Q: What is the target, and where does the binder sit?

A: It is a peptidoglycan-binding protein from Evtepia. The site spans helices and loops in its C-terminal half, including the extended tail. All structures and binding outcomes here are computed, not measured, and come from a model that predicts complexes and assesses their interfaces.

Q: The target sequence is: MSTSLPPAFSLGPVSTLQEMLRTIAFVNRSLPFLRPTGRFDEETLEAVMMFQKINGFPVTGIVDRRTWDAIMNAFLQAYSHLAPPRTVTIFSQGAELIHPGQSSPLLRPLQDMFRALAEILEGIASTPSTGVLDEDTTANLRWLQGHSGLPQTGVLDQNTWEMLVRLFETFVSQKPVQKIDNNQKTHL

The starting design, a 64-residue minibinder, is: MEVLFKEPNYELVREGDSIVLYLKDPEDGERYKFEFDADDELEAYNNFLFTVRLFFKYGIRIKR

Folding the sequences together gives this model.
């Protein structure tokens, strides 16, 4: 189980480059999966040239500043796919937190998701779709925040929303979790 | 069928057109199957890491 990224910024520049390109290859299957050998080898050259081609740069194989910065930016984007859900702006700037007692159209689908999750997971109150951040909904947000490593504020913010959506997708939507019957014991 | 990760309490495998997480809750021994779409392998991998973290770092519990 590898939930941490390599400490790319503590490595030499060629190893750092190779780790970044390898990470990008998880989201861009046109790139090869490099071994971070620390040597600028032929596989590394091919990966740089392919990256340049994909991004509309001159295909030189030279990691100039423009190419390096683009690789770094692509790495940071790919990195979010290996960690908890990245911030997607649902809330516009600065004023968009929903505090306990407040109303919002976002709260009805949120309460629907908690109601579905309450049928599957321990510790969640079944919430009617009131559109109000009522006591039970606030308690559910604090539960989610605690199980997600977030501050347990009971305030709906972007990070909390993203964690709820991923939890819902994991346990409820598309292909719901299945309890394994003893008769289906093919693993573990 | 291809085993991608294997640990005492979970196993990630490729089964046909799916990536499947088999998971055993260490508290009660209950076993679960999470099926992820193999067409988006990176998203399947992210879902795998998220789910393992929920169970083994944050102690989430499934009813029944």
């Amino acid at each position: 189980m590898s939930t941490s990224l390599p400490p790319a910024f503590s490595l030499g520049p060629v190893s750092t480059l190779q780790e970044m390109l390898r990470t990008i290859a998880f989201v861009n299957r046109s790139l090869p999966f490099l071994r971070p050998t620390g040597r600028f080898d032929e596989e590394t050259l091919e990966a740089v040239m392919m990256f340049q081609k994909i991004n509309g740069f001159p295909v030189t194989g030279i990691v100039d500043r423009r190419t390096w910065d683009a690789i770094m930016n692509a790495f940071l984007q790919a990195y979010s796919h290996l960690a908890p859900p990245r911030t997607v702006t649902i809330f516009s700037q600065g004023a968009e937190l929903i505090h306990p007692g407040q109303s919002s159209p976002l709260l009805r689908p949120l309460q629907d998701m908690f109601r579905a999750l309450a049928e599957i997971l321990e510790g969640i109150a079944s919430t009617p779709s009131t559109g109000v951040l009522d006591e039970d909904t606030t308690a559910n947000l604090r539960w989610l925040q605690g199980h997600s490593g977030l501050p347990q504020t009971g305030v709906l913010d972007q990070n909390t929303w993203e964690m709820l959506v991923r939890l819902f997708e994991t346990f409820v939507s598309q292909k719901p979790v299945q309890k394994i019957d003893n008769n289906q014991k093919t693993h573990l | 069928m291809e085993v991608l990760f294997k640990e005492p309490n979970y196993e990630l495998v490729r089964e046909g057109d799916s990536i499947v997480l088999y998971l055993k809750d260490p508290e009660d021994g209950e076993r679960y199957k999470f099926e992820f779409d193999a067409d988006d392998e990176l998203e399947a991998y992210n879902n795998f890491l998220f789910t393992v973290r929920l169970f083994f770092k944050y102690g989430i519990r499934i009813k029944r």

How do they meet?

A: The binder's fourth strand pairs with the target's tail, its helix lies against target Arg166 and Phe171, and its closing loop follows target Ile120 to Glu122. Each variant mutates one binder residue in the incumbent, the best design so far.

Q: What happens with alanine in place of Glu11, which hydrogen-bonds to and rests against target His187 from the second strand?

A: The ranking hardly moves, so the incumbent stays. Ala11 only grazes target Leu188, while binder Lys6 gains a hydrogen bond to the target's His187 backbone, which may offset the loss.

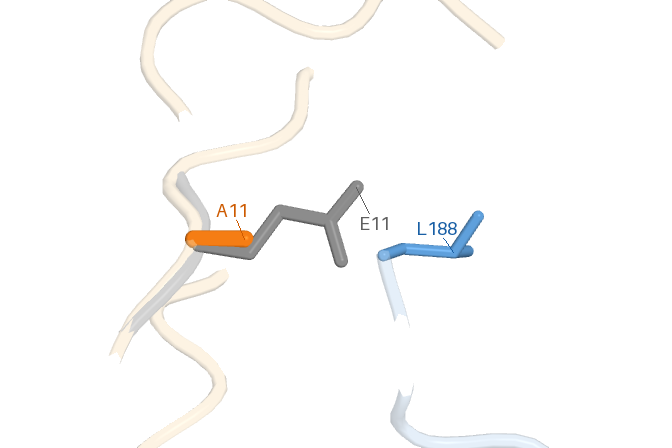
Alanine in place of Glu11 near target Leu188, with the old side chain gray, the new one orange and target residues blue. Only one of the repeated predictions is pictured each time, with dashes for its possible hydrogen bonds; the text follows the consensus of the predictions, so the two can differ.

Q: Arg61, in the closing loop, lies against target Glu122, their backbones hydrogen-bonded. What about tyrosine in its place?

A: That variant is far less likely to bind, by the model, and is dropped. The binder cannot be placed reliably, so its new contacts are unknown. Possibly a flexible, positive side chain suits the acidic neighbor much better than a bulky ring.

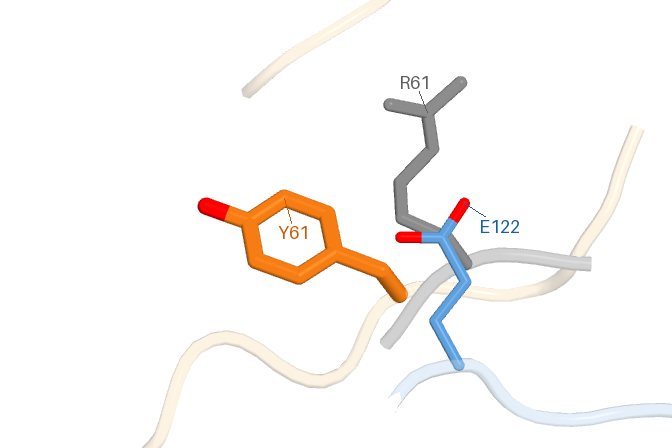
Tyrosine in place of Arg61, with target Glu122.

Q: On the helix, Asn46 hydrogen-bonds to the backbone of target Leu82. How does aspartate fare in its place?

A: It ranks higher and becomes the incumbent. Asp46 rests against target Leu82 and makes both a salt bridge and a backbone hydrogen bond with target Arg166, which gives up its bridge to binder Glu43. Position 46 seems the better place from which to offer that arginine a negative charge.

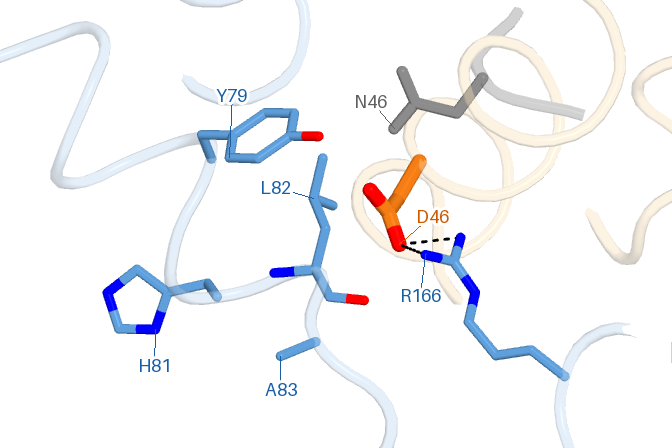
Aspartate in place of Asn46, with target Tyr79, Leu82 and Arg166.

Q: And arginine in place of Lys6, a first-strand residue that just brushes target Arg35?

A: The two rank about equally, and lysine stays. Arg6 lies against target His187, but binder Tyr22 loses its contact with that histidine, suggesting an even trade.

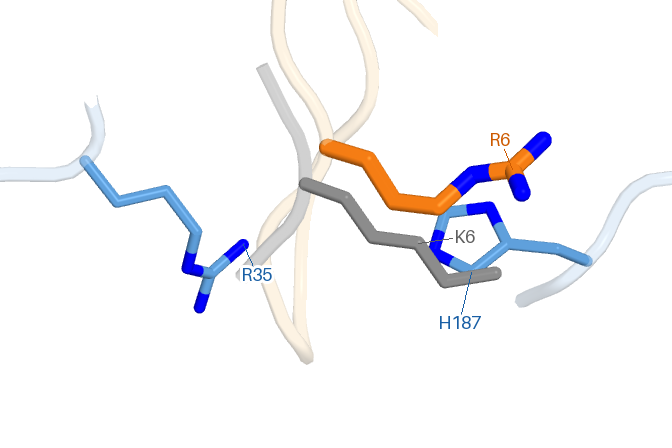
Arginine in place of Lys6, with target Arg35 and His187.

Q: Phe34, on the fourth strand, nestles against target Thr170, Phe171 and Val177. What does tyrosine do in its place?

A: By the model, binding is about as likely as before, so the incumbent stands. Tyr34 still meets target Thr170 and Val177 but exchanges Phe171 for Pro176. Other contacts come and go, and the site appears to accommodate the hydroxyl without profiting from it.

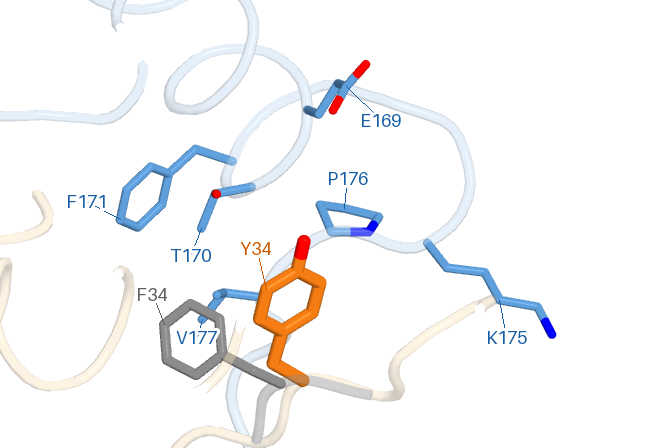
Tyrosine in place of Phe34, with target Thr170, Phe171, Pro176 and Val177.

Q: What about serine in place of Ile19, which skims target Phe26 from the third strand?

A: It ranks about level and is not adopted. Ser19 has no lasting target contact. The binder loses some packing against target Phe26 and Phe33, but its Arg14 also no longer sits close to target Arg29. Relief of that repulsion may balance the lost packing.

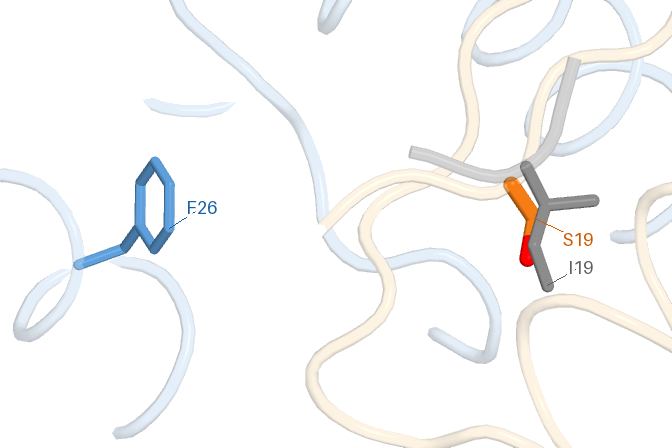
Serine in place of Ile19, with target Phe26.

Q: Leu23, on the same strand, has only a glancing contact with target Leu188. What comes of isoleucine in its place?

A: The model finds this variant more likely to bind, and Ile23 joins Asp46 in the incumbent. Its own contact remains marginal. Elsewhere, binder Thr51 now meets target Thr170, while binder Glu41 loses a salt bridge to target Arg29. Isoleucine branches at its beta carbon, which suits strands, so the benefit may come through the binder's fold.

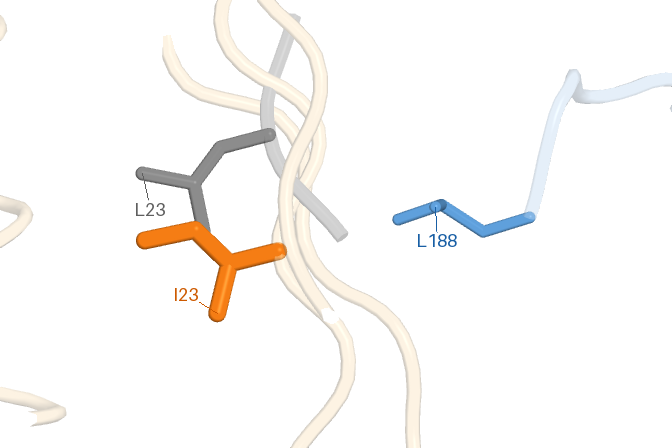
Isoleucine in place of Leu23, with target Leu188.

Q: And isoleucine in place of Val20, a third-strand residue with no consistent target contact?

A: There is no real change in rank, and valine stays. Ile20 makes no stable contact either, so the extra carbon probably matters little to the interface.

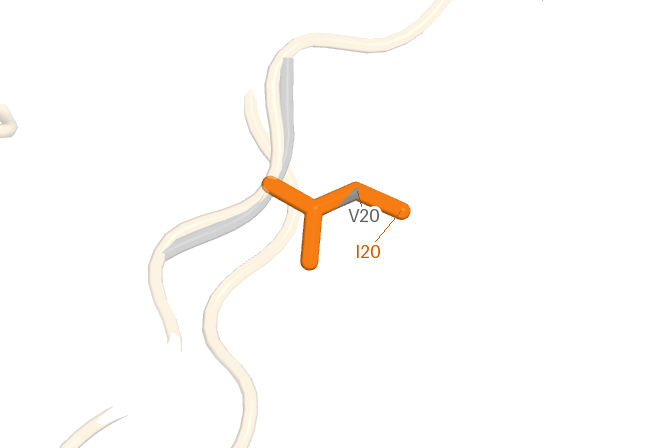
Isoleucine in place of Val20, with no target residue near enough to show.

Q: In the closing loop, Lys63 lies along target Ile120, Leu121 and Glu122, pairs backbones with Ile120 and hydrogen-bonds to the backbone of target Ala118. What about methionine in its place?

A: It ranks lower and is set aside. Met63 preserves the packing and backbone pairing but loses the bond to target Ala118. Methionine has no side-chain hydrogen-bond donor, so lysine's amino group is probably what is missed.

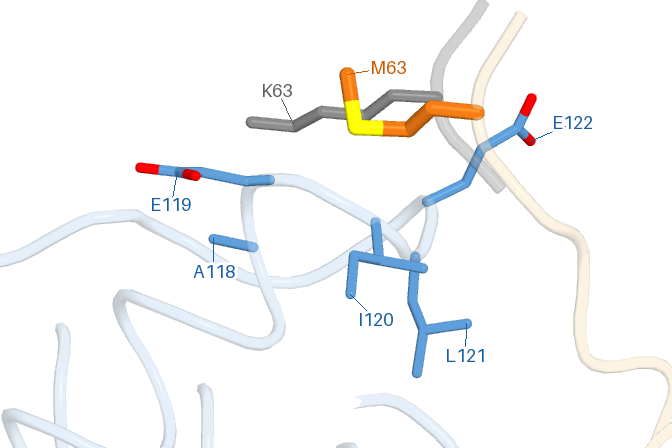
Methionine in place of Lys63, with target Ala118 through Glu122.

Q: Tyr32, on the fourth strand, leans on target Val177 and Lys179. How does phenylalanine do in its place?

A: Binding becomes less likely, by the model, so tyrosine stays. Phe32 touches the same residues, so local contacts do not explain the drop. Removing the hydroxyl may act indirectly, since several other contacts change, including the loss of binder Thr51's with target Thr170.

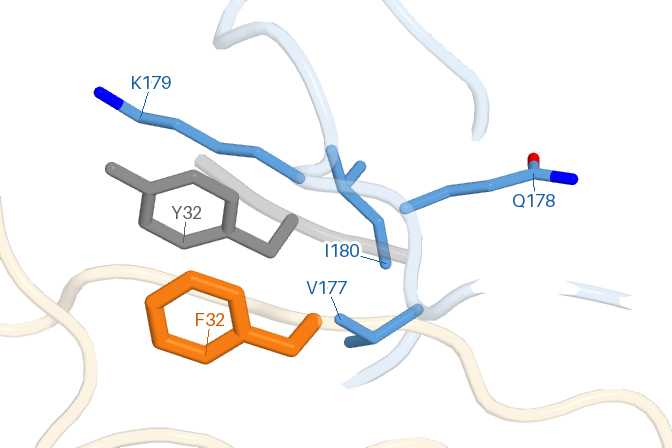
Phenylalanine in place of Tyr32, with target Val177 through Ile180.

Q: What about valine in place of Arg53, which hydrogen-bonds from the helix to target Tyr79?

A: This one ranks below the incumbent and is discarded. Val53 has no persistent target contact, and the binder also loses contacts with target Phe26, Leu167 and Thr170. Valine is short, lacks a polar group and favors helices less, any of which could contribute.

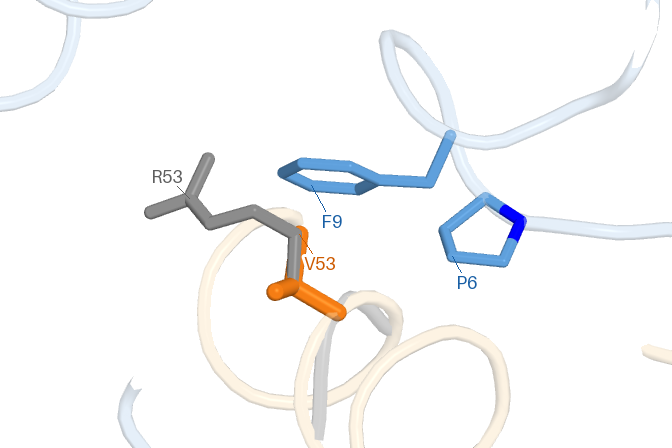
Valine in place of Arg53, with target Pro6 and Phe9.

Q: Tyr22, on the third strand, sits against target Ile180 and Leu188. What happens with serine in its place?

A: The model rates it less likely to bind, and the incumbent holds. Ser22 scarcely reaches either residue, the binder shifts, and contacts with target His187 and Asp181 are lost. The large ring probably provides a hydrophobic shelf for the target's tail.

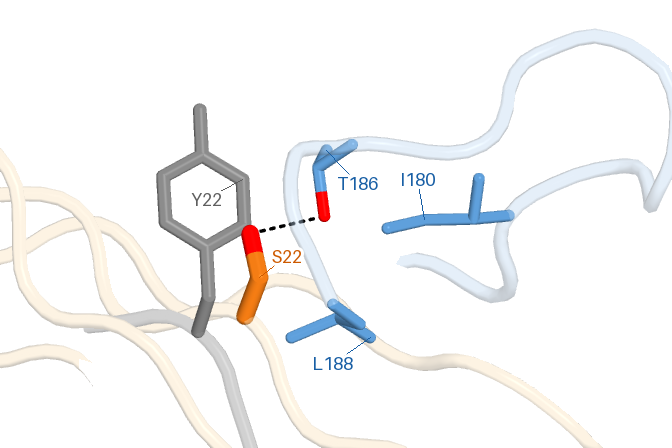
Serine in place of Tyr22, with target Ile180, Thr186 and Leu188.

Q: And methionine in place of Ile23, which lightly brushes target Leu188?

A: The variant ranks lower, so isoleucine remains. Met23 touches that leucine just as lightly, but binder Thr51 parts from target Thr170, and binder Glu41 from target Phe26. That isoleucine outranks both leucine and methionine fits the idea that beta branching steadies this strand.

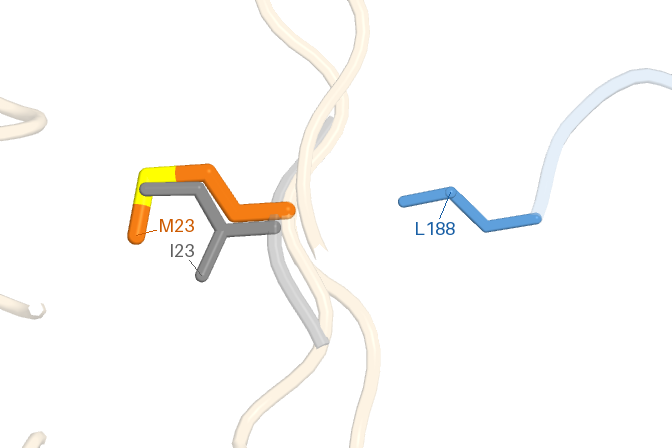
Methionine in place of Ile23, with target Leu188.

Q: Tyr10, on the second strand, only just reaches target Leu188. What does isoleucine do in its place?

A: It lowers the ranking and is not kept. Ile10 makes the same faint contact, which leaves the result unexplained locally. The binder gains contacts with target Leu188 and His147 elsewhere, but its Thr51 leaves target Thr170, hinting at an indirect effect.

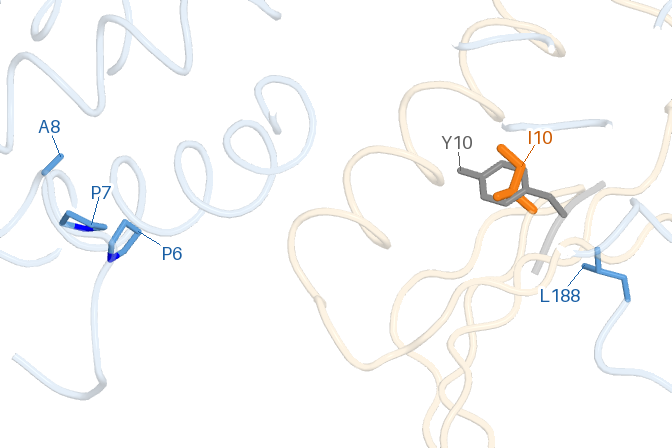
Isoleucine in place of Tyr10, with target Pro6, Pro7, Ala8 and Leu188.

Q: What about isoleucine in place of Thr51, the helix residue resting on target Thr170?

A: By the model it is more likely to bind, and it becomes the incumbent. Ile51 still meets target Thr170, and the binder shifts, bringing its Lys33 against target Gln178 while its Glu41 leaves target Phe26. A larger, wholly nonpolar side chain may fit better against the target threonine's methyl group.

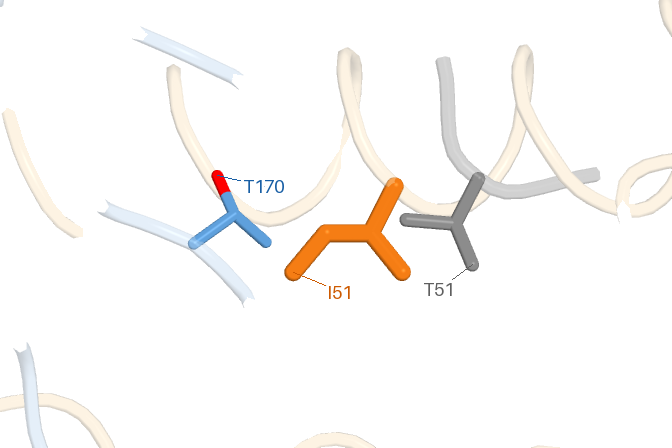
Isoleucine in place of Thr51, with target Thr170.

Q: Which design is best overall?

A: The one with aspartate in place of Asn46, isoleucine in place of Leu23 and isoleucine in place of Thr51. It ranks far higher than the start, and its interface is predicted with confidence.

Its sequence is: MEVLFKEPNYELVREGDSIVLYIKDPEDGERYKFEFDADDELEAYDNFLFIVRLFFKYGIRIKR

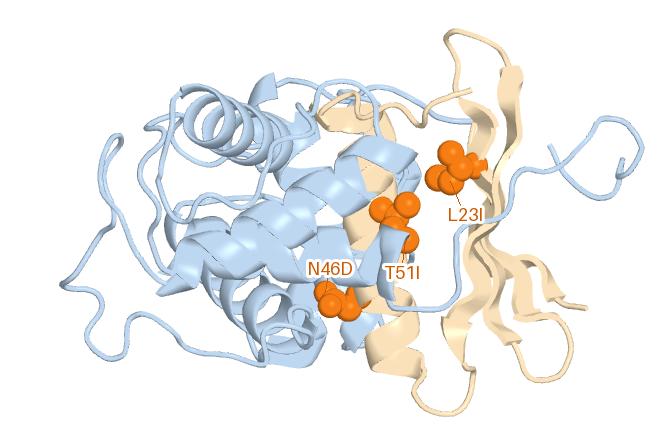
The whole final complex, with the target pale blue, the binder pale orange and side chains that differ from the start as orange spheres.

Q: So what does this target want from a binder?

A: On the binder's helix, the predictions favor aspartate at 46 facing target Arg166, nonpolar isoleucine at 51 against target Thr170, and a long, hydrogen-bonding arginine at 53. Binder Phe50, Leu54 and Phe55 cover the hydrophobic patch of target Met163, Leu167 and Phe171, though no variant tests them.

In the binder's sheet, which holds the target's tail, they favor tyrosines at 10, 22 and 32 and beta-branched isoleucine at 23, with either phenylalanine or tyrosine at 34. Positions 6, 11, 19 and 20 tolerate the mutations tried. In the closing loop, they favor Arg61 beside target Glu122 and Lys63 reaching the backbone of target Ala118.

The changes to avoid, by the model, are tyrosine at binder position 61 above all, nonpolar replacements at 53 or 63, shrinking the side chain at 22, removing the hydroxyl at 32, methionine at 23 and isoleucine at 10.